# Reading a Nanobody Interface on a PIN Domain-Containing Protein

Target, a bacterial PIN domain-containing protein: MYLLDTNIYINFYDRYYRKEYFPSFWNVLPNILNKYVVIPDKVISEAVQSPWFNQWIDEHYEGKLLKSTQYVARWGEVLNHVRMCGFYQEKALTSSGGWAEEKIADGWLIAIAKEENYTVVTQEEAVPSLNKDNPSKRAKIPDVCGQLGVRCINMNEFFKEVSLEV

Starting nanobody, the first current lead: EVQLVESGGGLVQAGGSLRLSCVASGITDELYVMAWYRQPPGNERDWVATIVDDAIFGADSVKGRFTVSRDNAKNTLYLQMNSLEPEDTATYYCWDVLNFIWGQGTLVTVSS

This is the structural model for those sequences.
Amino acid sequence: MYLLDTNIYINFYDRYYRKEYFPSFWNVLPNILNKYVVIPDKVISEAVQSPWFNQWIDEHYEGKLLKSTQYVARWGEVLNHVRMCGFYQEKALTSSGGWAEEKIADGWLIAIAKEENYTVVTQEEAVPSLNKDNPSKRAKIPDVCGQLGVRCINMNEFFKEVSLEV
Amino acid sequence: EVQLVESGGGLVQAGGSLRLSCVASGITDELYVMAWYRQPPGNERDWVATIVDDAIFGADSVKGRFTVSRDNAKNTLYLQMNSLEPEDTATYYCWDVLNFIWGQGTLVTVSS
Repeated sequence: MYLLDTNIYINFYDRYYRKEYFPSFWNVLPNILNKYVVIPDKVISEAVQSPWFNQWIDEHYEGKLLKSTQYVARWGEVLNHVRMCGFYQEKALTSSGGWAEEKIADGWLIAIAKEENYTVVTQEEAVPSLNKDNPSKRAKIPDVCGQLGVRCINMNEFFKEVSLEV
Repeated sequence: EVQLVESGGGLVQAGGSLRLSCVASGITDELYVMAWYRQPPGNERDWVATIVDDAIFGADSVKGRFTVSRDNAKNTLYLQMNSLEPEDTATYYCWDVLNFIWGQGTLVTVSS
């Protein structure tokens, strides 16, 4: 099963696959989501800037949104890892958009994926030359996934994987 | 049912200090994840701090001025606020993340 980050959903409706231009994509998307994707509530709540997309999810996604707070213990472990591993400044947790605010989905995604052995899908790029001598101000999903043993792929790899099984 | 009651708010001059308390009551097995939020008048709520088990994370906007602690024996979360500024004027809420329970809030007013 796969967990898509917030920006993947934004790419669907806002940037690359607008429904009026790509109706074939939107006809196939429900099958992909219902077969391969778990949708955490905190990811959708962070992505909600399109009333149309929210209604579309309600109409086409047959499962319940995953209640992310069921994984709060693992979420705390992810936050402590970021604080203690030496690759990051405290700002990665505590600045605006930092992972320690409970509404920020990034840490929850990794926590859920680690607990359930799911694959994370993101377009985020790893920090070049991540090292302990010059800690990064931002945590990136691919780096933290790698540090915690969570499989992490990009959107193109995701579509290759699910199209081979559809 | 868990209920959260904040206290310790009031009027304070700039540079002053306050200690807020959030007391949990009712049947609780564990206060595992708690947070402090504040809502300035006419604005959206802002994150202040999170506590997850023993780990505490404070927002950069209050770093060095606010300190969070918990007393599990008393089911109480504390927010120690030092070097208060007029911009800290807000209603302060504690939040039980697992149970989705807000307290009723306690008003802090910082006068210049």

Every structure here is a computed model, and every verdict on binding comes from how a structure prediction model judges the interface, not from a measurement.

## CDR2 and the tip of CDR3

Problem. The binder's G58, in CDR2, only grazes the target's T94, and its V97, in CDR3, only grazes T69. What do the replacements G58L + V97I do?

Solution. The predicted effect is strongly positive, and this mutant becomes the current lead. L58 still only grazes T94, while I97 now packs against the target's E102 and the binder's unchanged F100 reaches T69. Isoleucine is larger than valine and can bury more surface, which may help, but the two replacements are not separated.

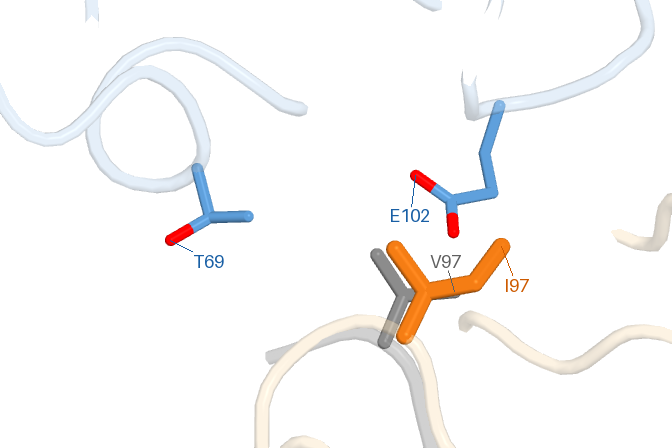
V97I in close-up, with the old side chain in gray, the new one in orange and the target's T69 and E102 in blue. Each close-up shows one of several predicted models, with close polar atoms joined by dashes; the text goes by what most predictions agree on, which may be fewer bonds.

Problem. Three replacements come together: Y32F in CDR1, I56T in CDR2 and F100E in CDR3. Y32 has no steady target contact, I56 makes a hydrogen bond to the target's R83 through its backbone, and F100 packs on T69. How does the mutant fare?

Solution. Again the predicted effect is strongly positive, and the mutant is carried forward. F32 still has no steady contact, and T56 keeps the backbone bond to R83. E100 forms a salt bridge with the target's K67, though it also sits near the like-charged D41. I97 now packs on W75 and W108 too. Pairing opposite charges at position 100 is a plausible contributor, but the credit belongs to the set.

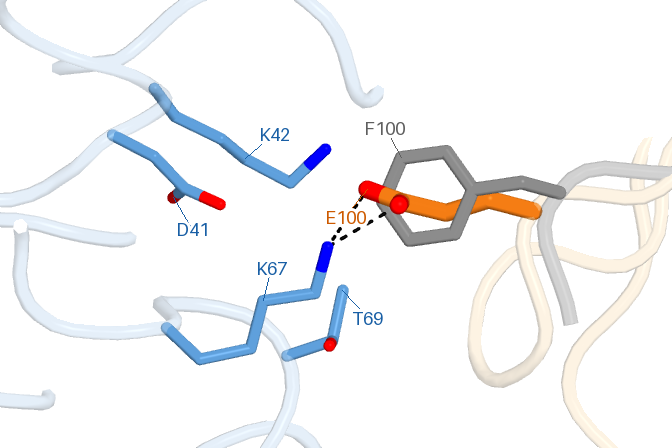
F100E in close-up, with the target's D41, K42, K67 and T69.

Problem. F57, in CDR2, packs on the target's L79, R83, L93 and A100. L98, in CDR3, packs on T69 and V72. What follows from F57Y + L98I?

Solution. The predicted effect is positive, a plain gain rather than a large one, and this mutant takes over as the current lead. Y57 touches the same four residues as F57 did, and I98 keeps V72 but not T69. These contacts do not explain the improvement.

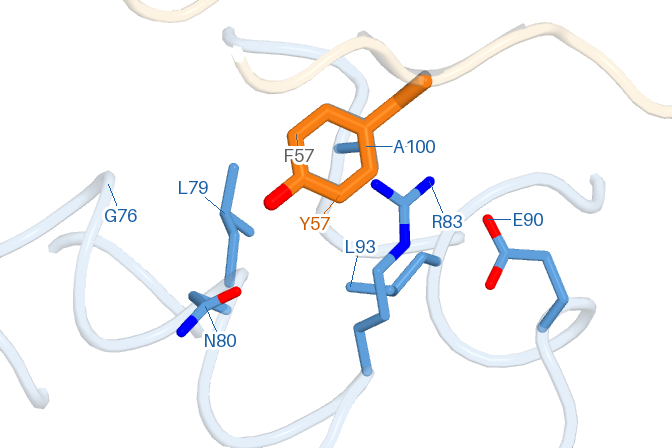
F57Y in close-up, with the target's G76, L79, N80, R83, E90, L93 and A100.

## CDR1 and CDR2 around A73, W75 and T94

Problem. In the current lead, L31 of CDR1 packs on the target's A73, Y57 covers L79, R83, L93 and A100, and L58 brushes T94. Consider L31I + Y57E + L58F.

Solution. The predicted effect is strongly negative, so the current lead stays. The model finds no placement it trusts, and the new contacts cannot be read. One likely problem is Y57E, which swaps an aromatic ring for a charged group where the target offers the greasy L79 and L93. The mutant does not isolate it.

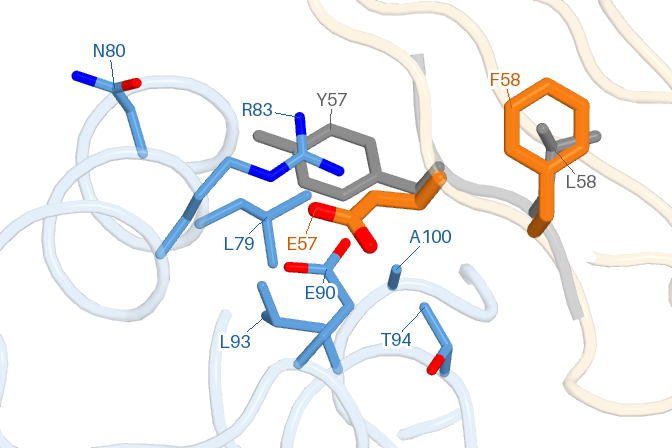
Y57E and L58F laid onto the earlier design's pose, near the target's L79, N80, R83, E90, L93, T94 and A100.

Problem. V52 packs on the target's W75, and A59, also in CDR2, lightly meets T94. Does V52I + A59T change the picture?

Solution. Hardly: the predicted effect is neutral, and the current lead is kept. I52 holds W75 and adds G76, while T59 meets T94 as lightly as A59 did. The extra contact at G76 brings no visible benefit.

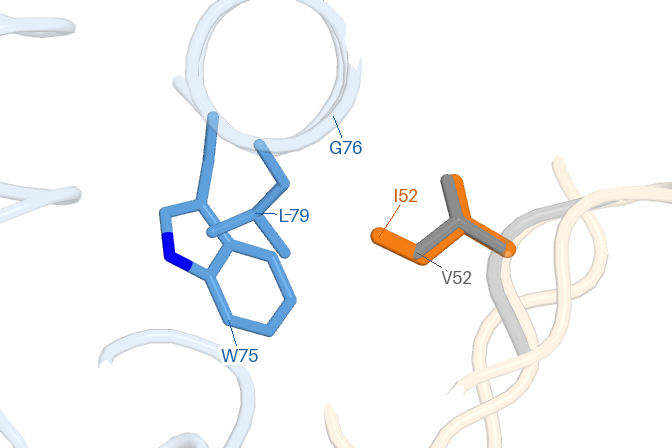
V52I in close-up, with the target's W75, G76 and L79.

Problem. L31 packs on the target's A73, and L58 touches T94 only lightly. Now both change, as L31Y + L58N.

Solution. This mutant, too, has a neutral predicted effect and does not replace the current lead. Y31 still packs on A73, and N58 still only skims T94. With so little contact at position 58, a polar side chain there may simply cost little.

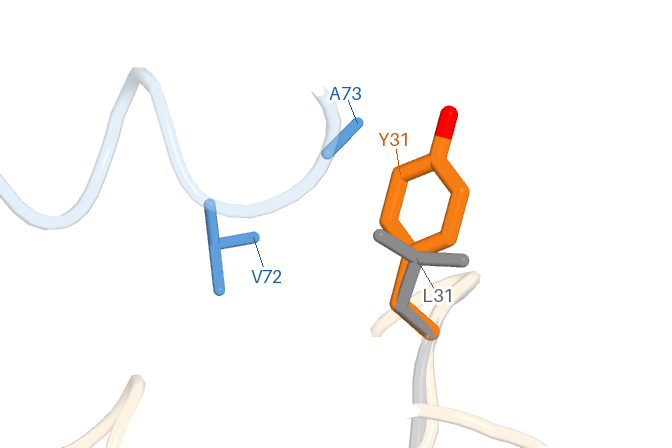
L31Y in close-up, with the target's V72 and A73.

Problem. L31 rests on A73 and I98 on V72, both on the target. What should one expect of L31I + I98V?

Solution. The predicted effect is neutral, and the current lead holds. I31 packs on A73 as before. V98 still packs on V72, and its backbone gains a hydrogen bond to T69. Both replacements stay greasy and similar in size, which fits the small change.

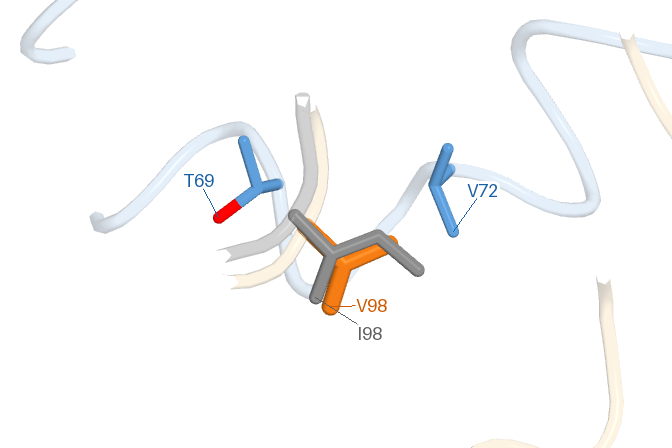
I98V in close-up, with the target's T69 and V72.

## The patch of V72, W75 and W108

Problem. V33, in CDR1, packs on the target's V72. I97, in CDR3, packs on W75, E102 and W108. One side chain grows and the other shrinks in V33L + I97V. What is the result?

Solution. The predicted effect is negative, and the mutant is set aside. L33 reaches V72, W75 and W108, but V97 keeps only E102. Around them, F32 gains V72, while L31 loses A73 and I98 loses V72. The smaller V97 has less surface to offer the two tryptophans, a possible reason, though V33L may share the blame.

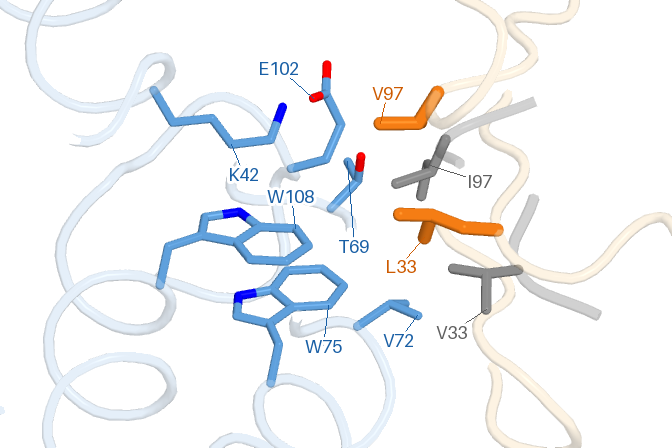
I97V and V33L in close-up, with the target's K42, T69, V72, W75, E102 and W108.

Problem. V33 and I98 both pack on the target's V72. Suppose one is trimmed and the other made acidic: V33A + I98E.

Solution. The predicted effect is neutral, so the current lead remains. A33 barely meets V72, but E98 still packs on it, and the backbone of E98 bonds to T69. F32 picks up V72 and A73, and V52 picks up G76, while L31 loses A73 and T56 loses its backbone bond to R83. The gains may offset the losses.

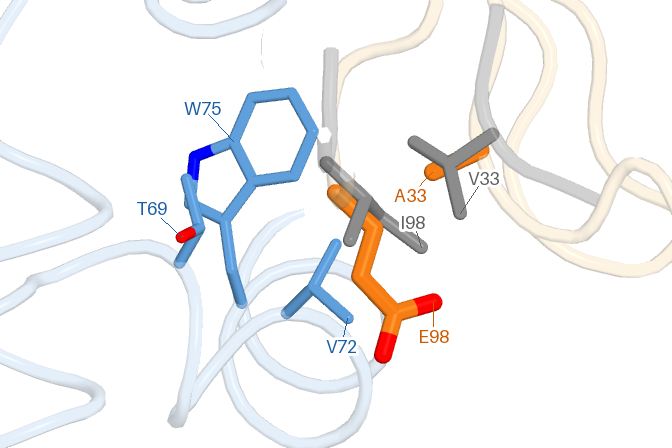
I98E and V33A in close-up, with the target's T69, V72 and W75.

## The floor of CDR2 and its partners in CDR3

Problem. T50 packs on the target's W75, and its side chain makes a hydrogen bond to the backbone of A100. V52 also packs on W75, and Y57 covers L79, R83, L93 and A100. Try T50A + V52T + Y57F.

Solution. The predicted effect is strongly negative, and the mutant is dropped. A50 only brushes A100, T52 only brushes W75, and F57 loses R83. T56 also loses its backbone bond to R83, although E100 gains packing on T69. Alanine has no hydroxyl, so the bond from position 50 cannot form; that loss probably matters, alongside the others.

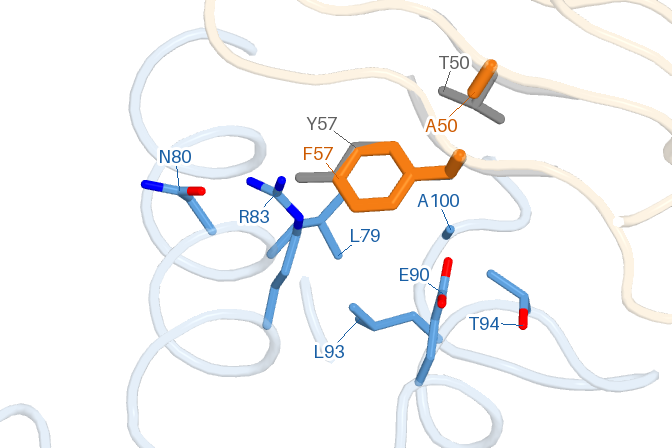
Y57F and T50A in close-up, with the target's L79, N80, R83, E90, L93, T94 and A100.

Problem. Y57 meets the target's L79, R83, L93 and A100, and I98 packs on V72. How does the pair Y57F + I98A score?

Solution. The predicted effect is negative, though not drastically so, and the current lead survives. F57 keeps all four contacts, while A98 merely grazes T69 and V72. E100 gains T69, but V52 lets go of W75 and T56 of R83. Alanine's small side chain leaves less to pack on V72, a reasonable partial explanation; the share due to Y57F is unknown.

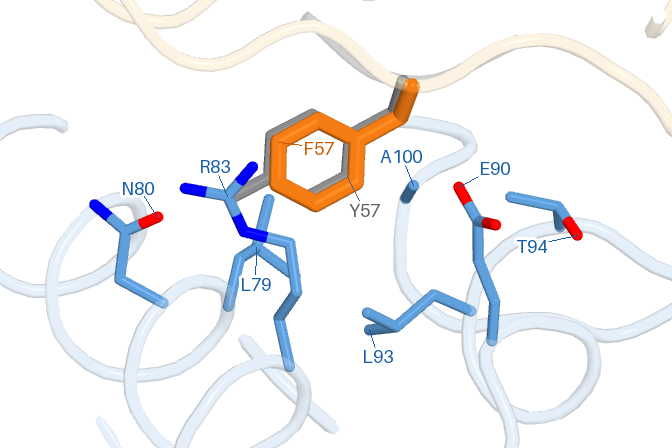
Y57F in close-up, with the target's L79, N80, R83, E90, L93, T94 and A100.

Problem. Y57 packs on the target's L79, R83, L93 and A100, and E100 pairs with K67 while lying near D41. What happens with Y57D + E100D?

Solution. The predicted effect is strongly negative, and nothing is carried forward. With no dependable placement, there are no new contacts to compare. E100D keeps the negative charge, whereas Y57D puts a charge in place of a ring beside L79 and L93, so position 57 is the likelier weak point, though this is not shown.

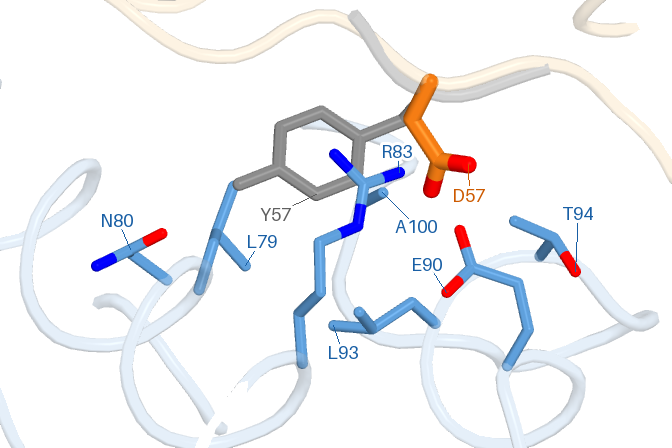
Y57D laid onto the earlier design's pose, near the target's L79, N80, R83, E90, L93, T94 and A100.

## CDR3 against the tryptophans and K67

Problem. I97 packs on the target's W75, E102 and W108, and its neighbor I98 packs on V72. Consider I97Y + I98S.

Solution. The predicted effect is strongly negative, and the current lead stands. Y97 keeps its three partners and adds V72, while S98 barely meets V72. Elsewhere, F32 gains A73, V52 gains G76, and the side chain of Y57 bonds to the backbone of N80. Yet L31 loses A73, and T50 loses both W75 and its bond to A100. The bulk of tyrosine may disturb its surroundings, but S98 could equally be at fault.

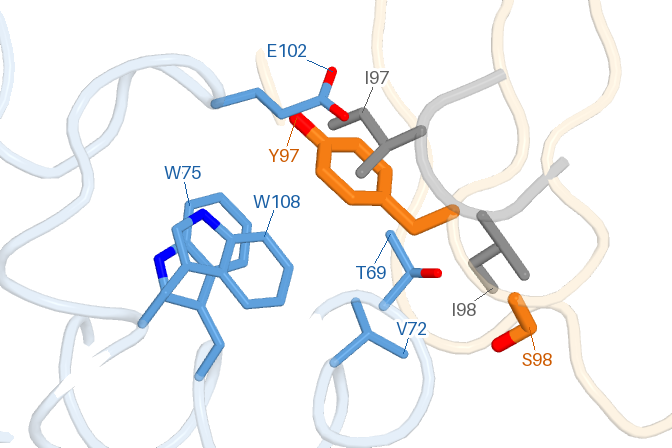
I97Y and I98S in close-up, with the target's T69, V72, W75, E102 and W108.

Problem. Y57 covers the target's L79, R83, L93 and A100, and E100 forms a salt bridge with K67. What becomes of Y57M + E100R?

Solution. The predicted effect is strongly negative, and the mutant is rejected. The binder now sits differently: M57 packs on W75, E102 and W108, and R100 pairs with E77. Arginine carries the wrong charge to pair with K67, which may help unseat the old pose, but Y57M changes at the same time.

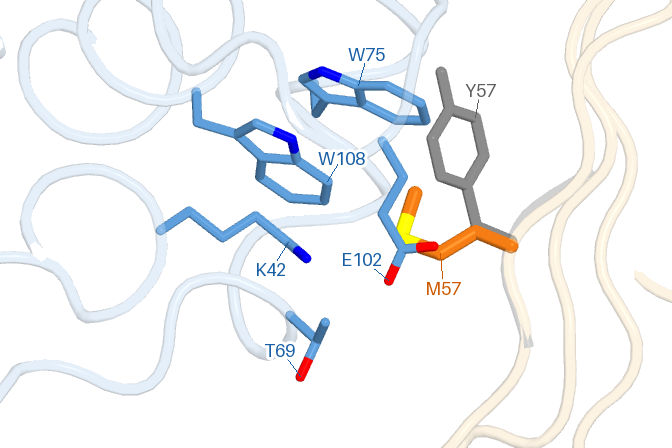
Y57M in the new pose, with the old binder laid onto it and the target's K42, T69, W75, E102 and W108.

Problem. T50 packs on the target's W75 and bonds to the backbone of A100, while E100 pairs with K67. Both change in T50M + E100Y. With what effect?

Solution. Strongly negative, by prediction, and the current lead is unchanged. The modelled placement is too uncertain to yield contacts. Methionine lacks threonine's hydroxyl and tyrosine lacks glutamate's charge, so both original polar interactions are probably lost. Which loss weighs more is unknown.

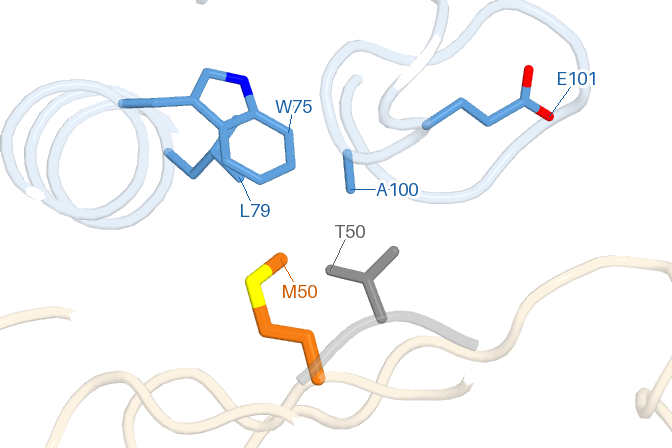
T50M in close-up, with the target's W75, L79, A100 and E101.

Problem. L31 packs on the target's A73, and I97 packs on W75, E102 and W108. What does L31V + I97S do?

Solution. The predicted effect is strongly negative, and the mutant is not kept. V31 only skims A73. S97 makes a hydrogen bond to E102 but no longer packs on either tryptophan. Serine is small and polar, a poor stand-in for isoleucine against W75 and W108, though L31V may add to the damage.

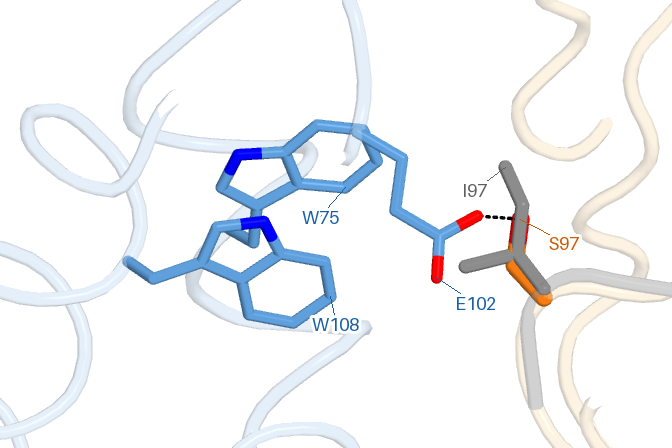
I97S in close-up, with the target's W75, E102 and W108.

## The whole interface

The best design overall is the mutant that introduced F57Y + L98I. It also carries Y32F, I56T, G58L, V97I and F100E, and its predicted gain over the start is large.

Final design: EVQLVESGGGLVQAGGSLRLSCVASGITDELFVMAWYRQPPGNERDWVATIVDDATYLADSVKGRFTVSRDNAKNTLYLQMNSLEPEDTATYYCWDIINEIWGQGTLVTVSS

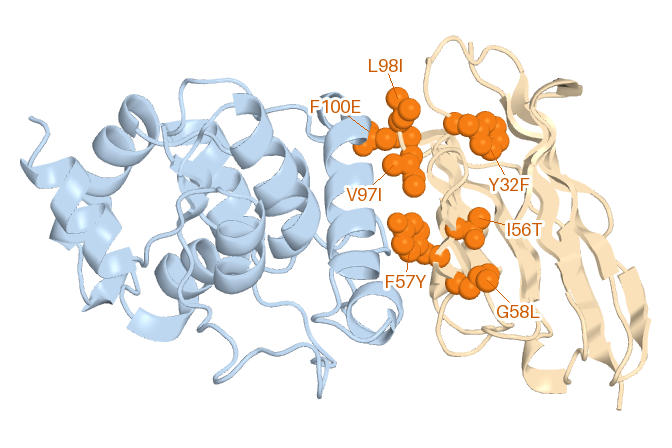
The whole final complex, with the target in pale blue, the binder in pale orange and the side chains that differ from the start as orange spheres.

## What this target wants from a binder

The predictions favor a mid-sized greasy side chain at position 97, set against the target's W75 and W108. Isoleucine serves there; valine, serine and tyrosine all appear in mutants that lose ground, always with a partner replacement. Position 98 is more forgiving: isoleucine, valine and even glutamate keep packing on V72, while alanine and serine barely touch it and occur in weaker mutants.

At position 57, they favor an aromatic ring over L79, R83, L93 and A100. Tyrosine is in the best design, and phenylalanine keeps much of the contact. Acidic residues and methionine there coincide with large predicted losses, though never alone. Threonine at position 50 bonds to A100 and packs on W75; alanine and methionine are best avoided, with the same caution.

Position 100 favors glutamate, which can pair with K67 despite D41 nearby. Aspartate, arginine and tyrosine all appear in strongly negative mutants, again in company. D60, never varied, pairs with K91 and bonds to T94 in the final model, so keeping it is prudent.

Positions 31, 52 and 58 tolerate some change: L31Y, L31I, V52I and L58N all occur in neutral mutants. They look like poor places to seek large gains.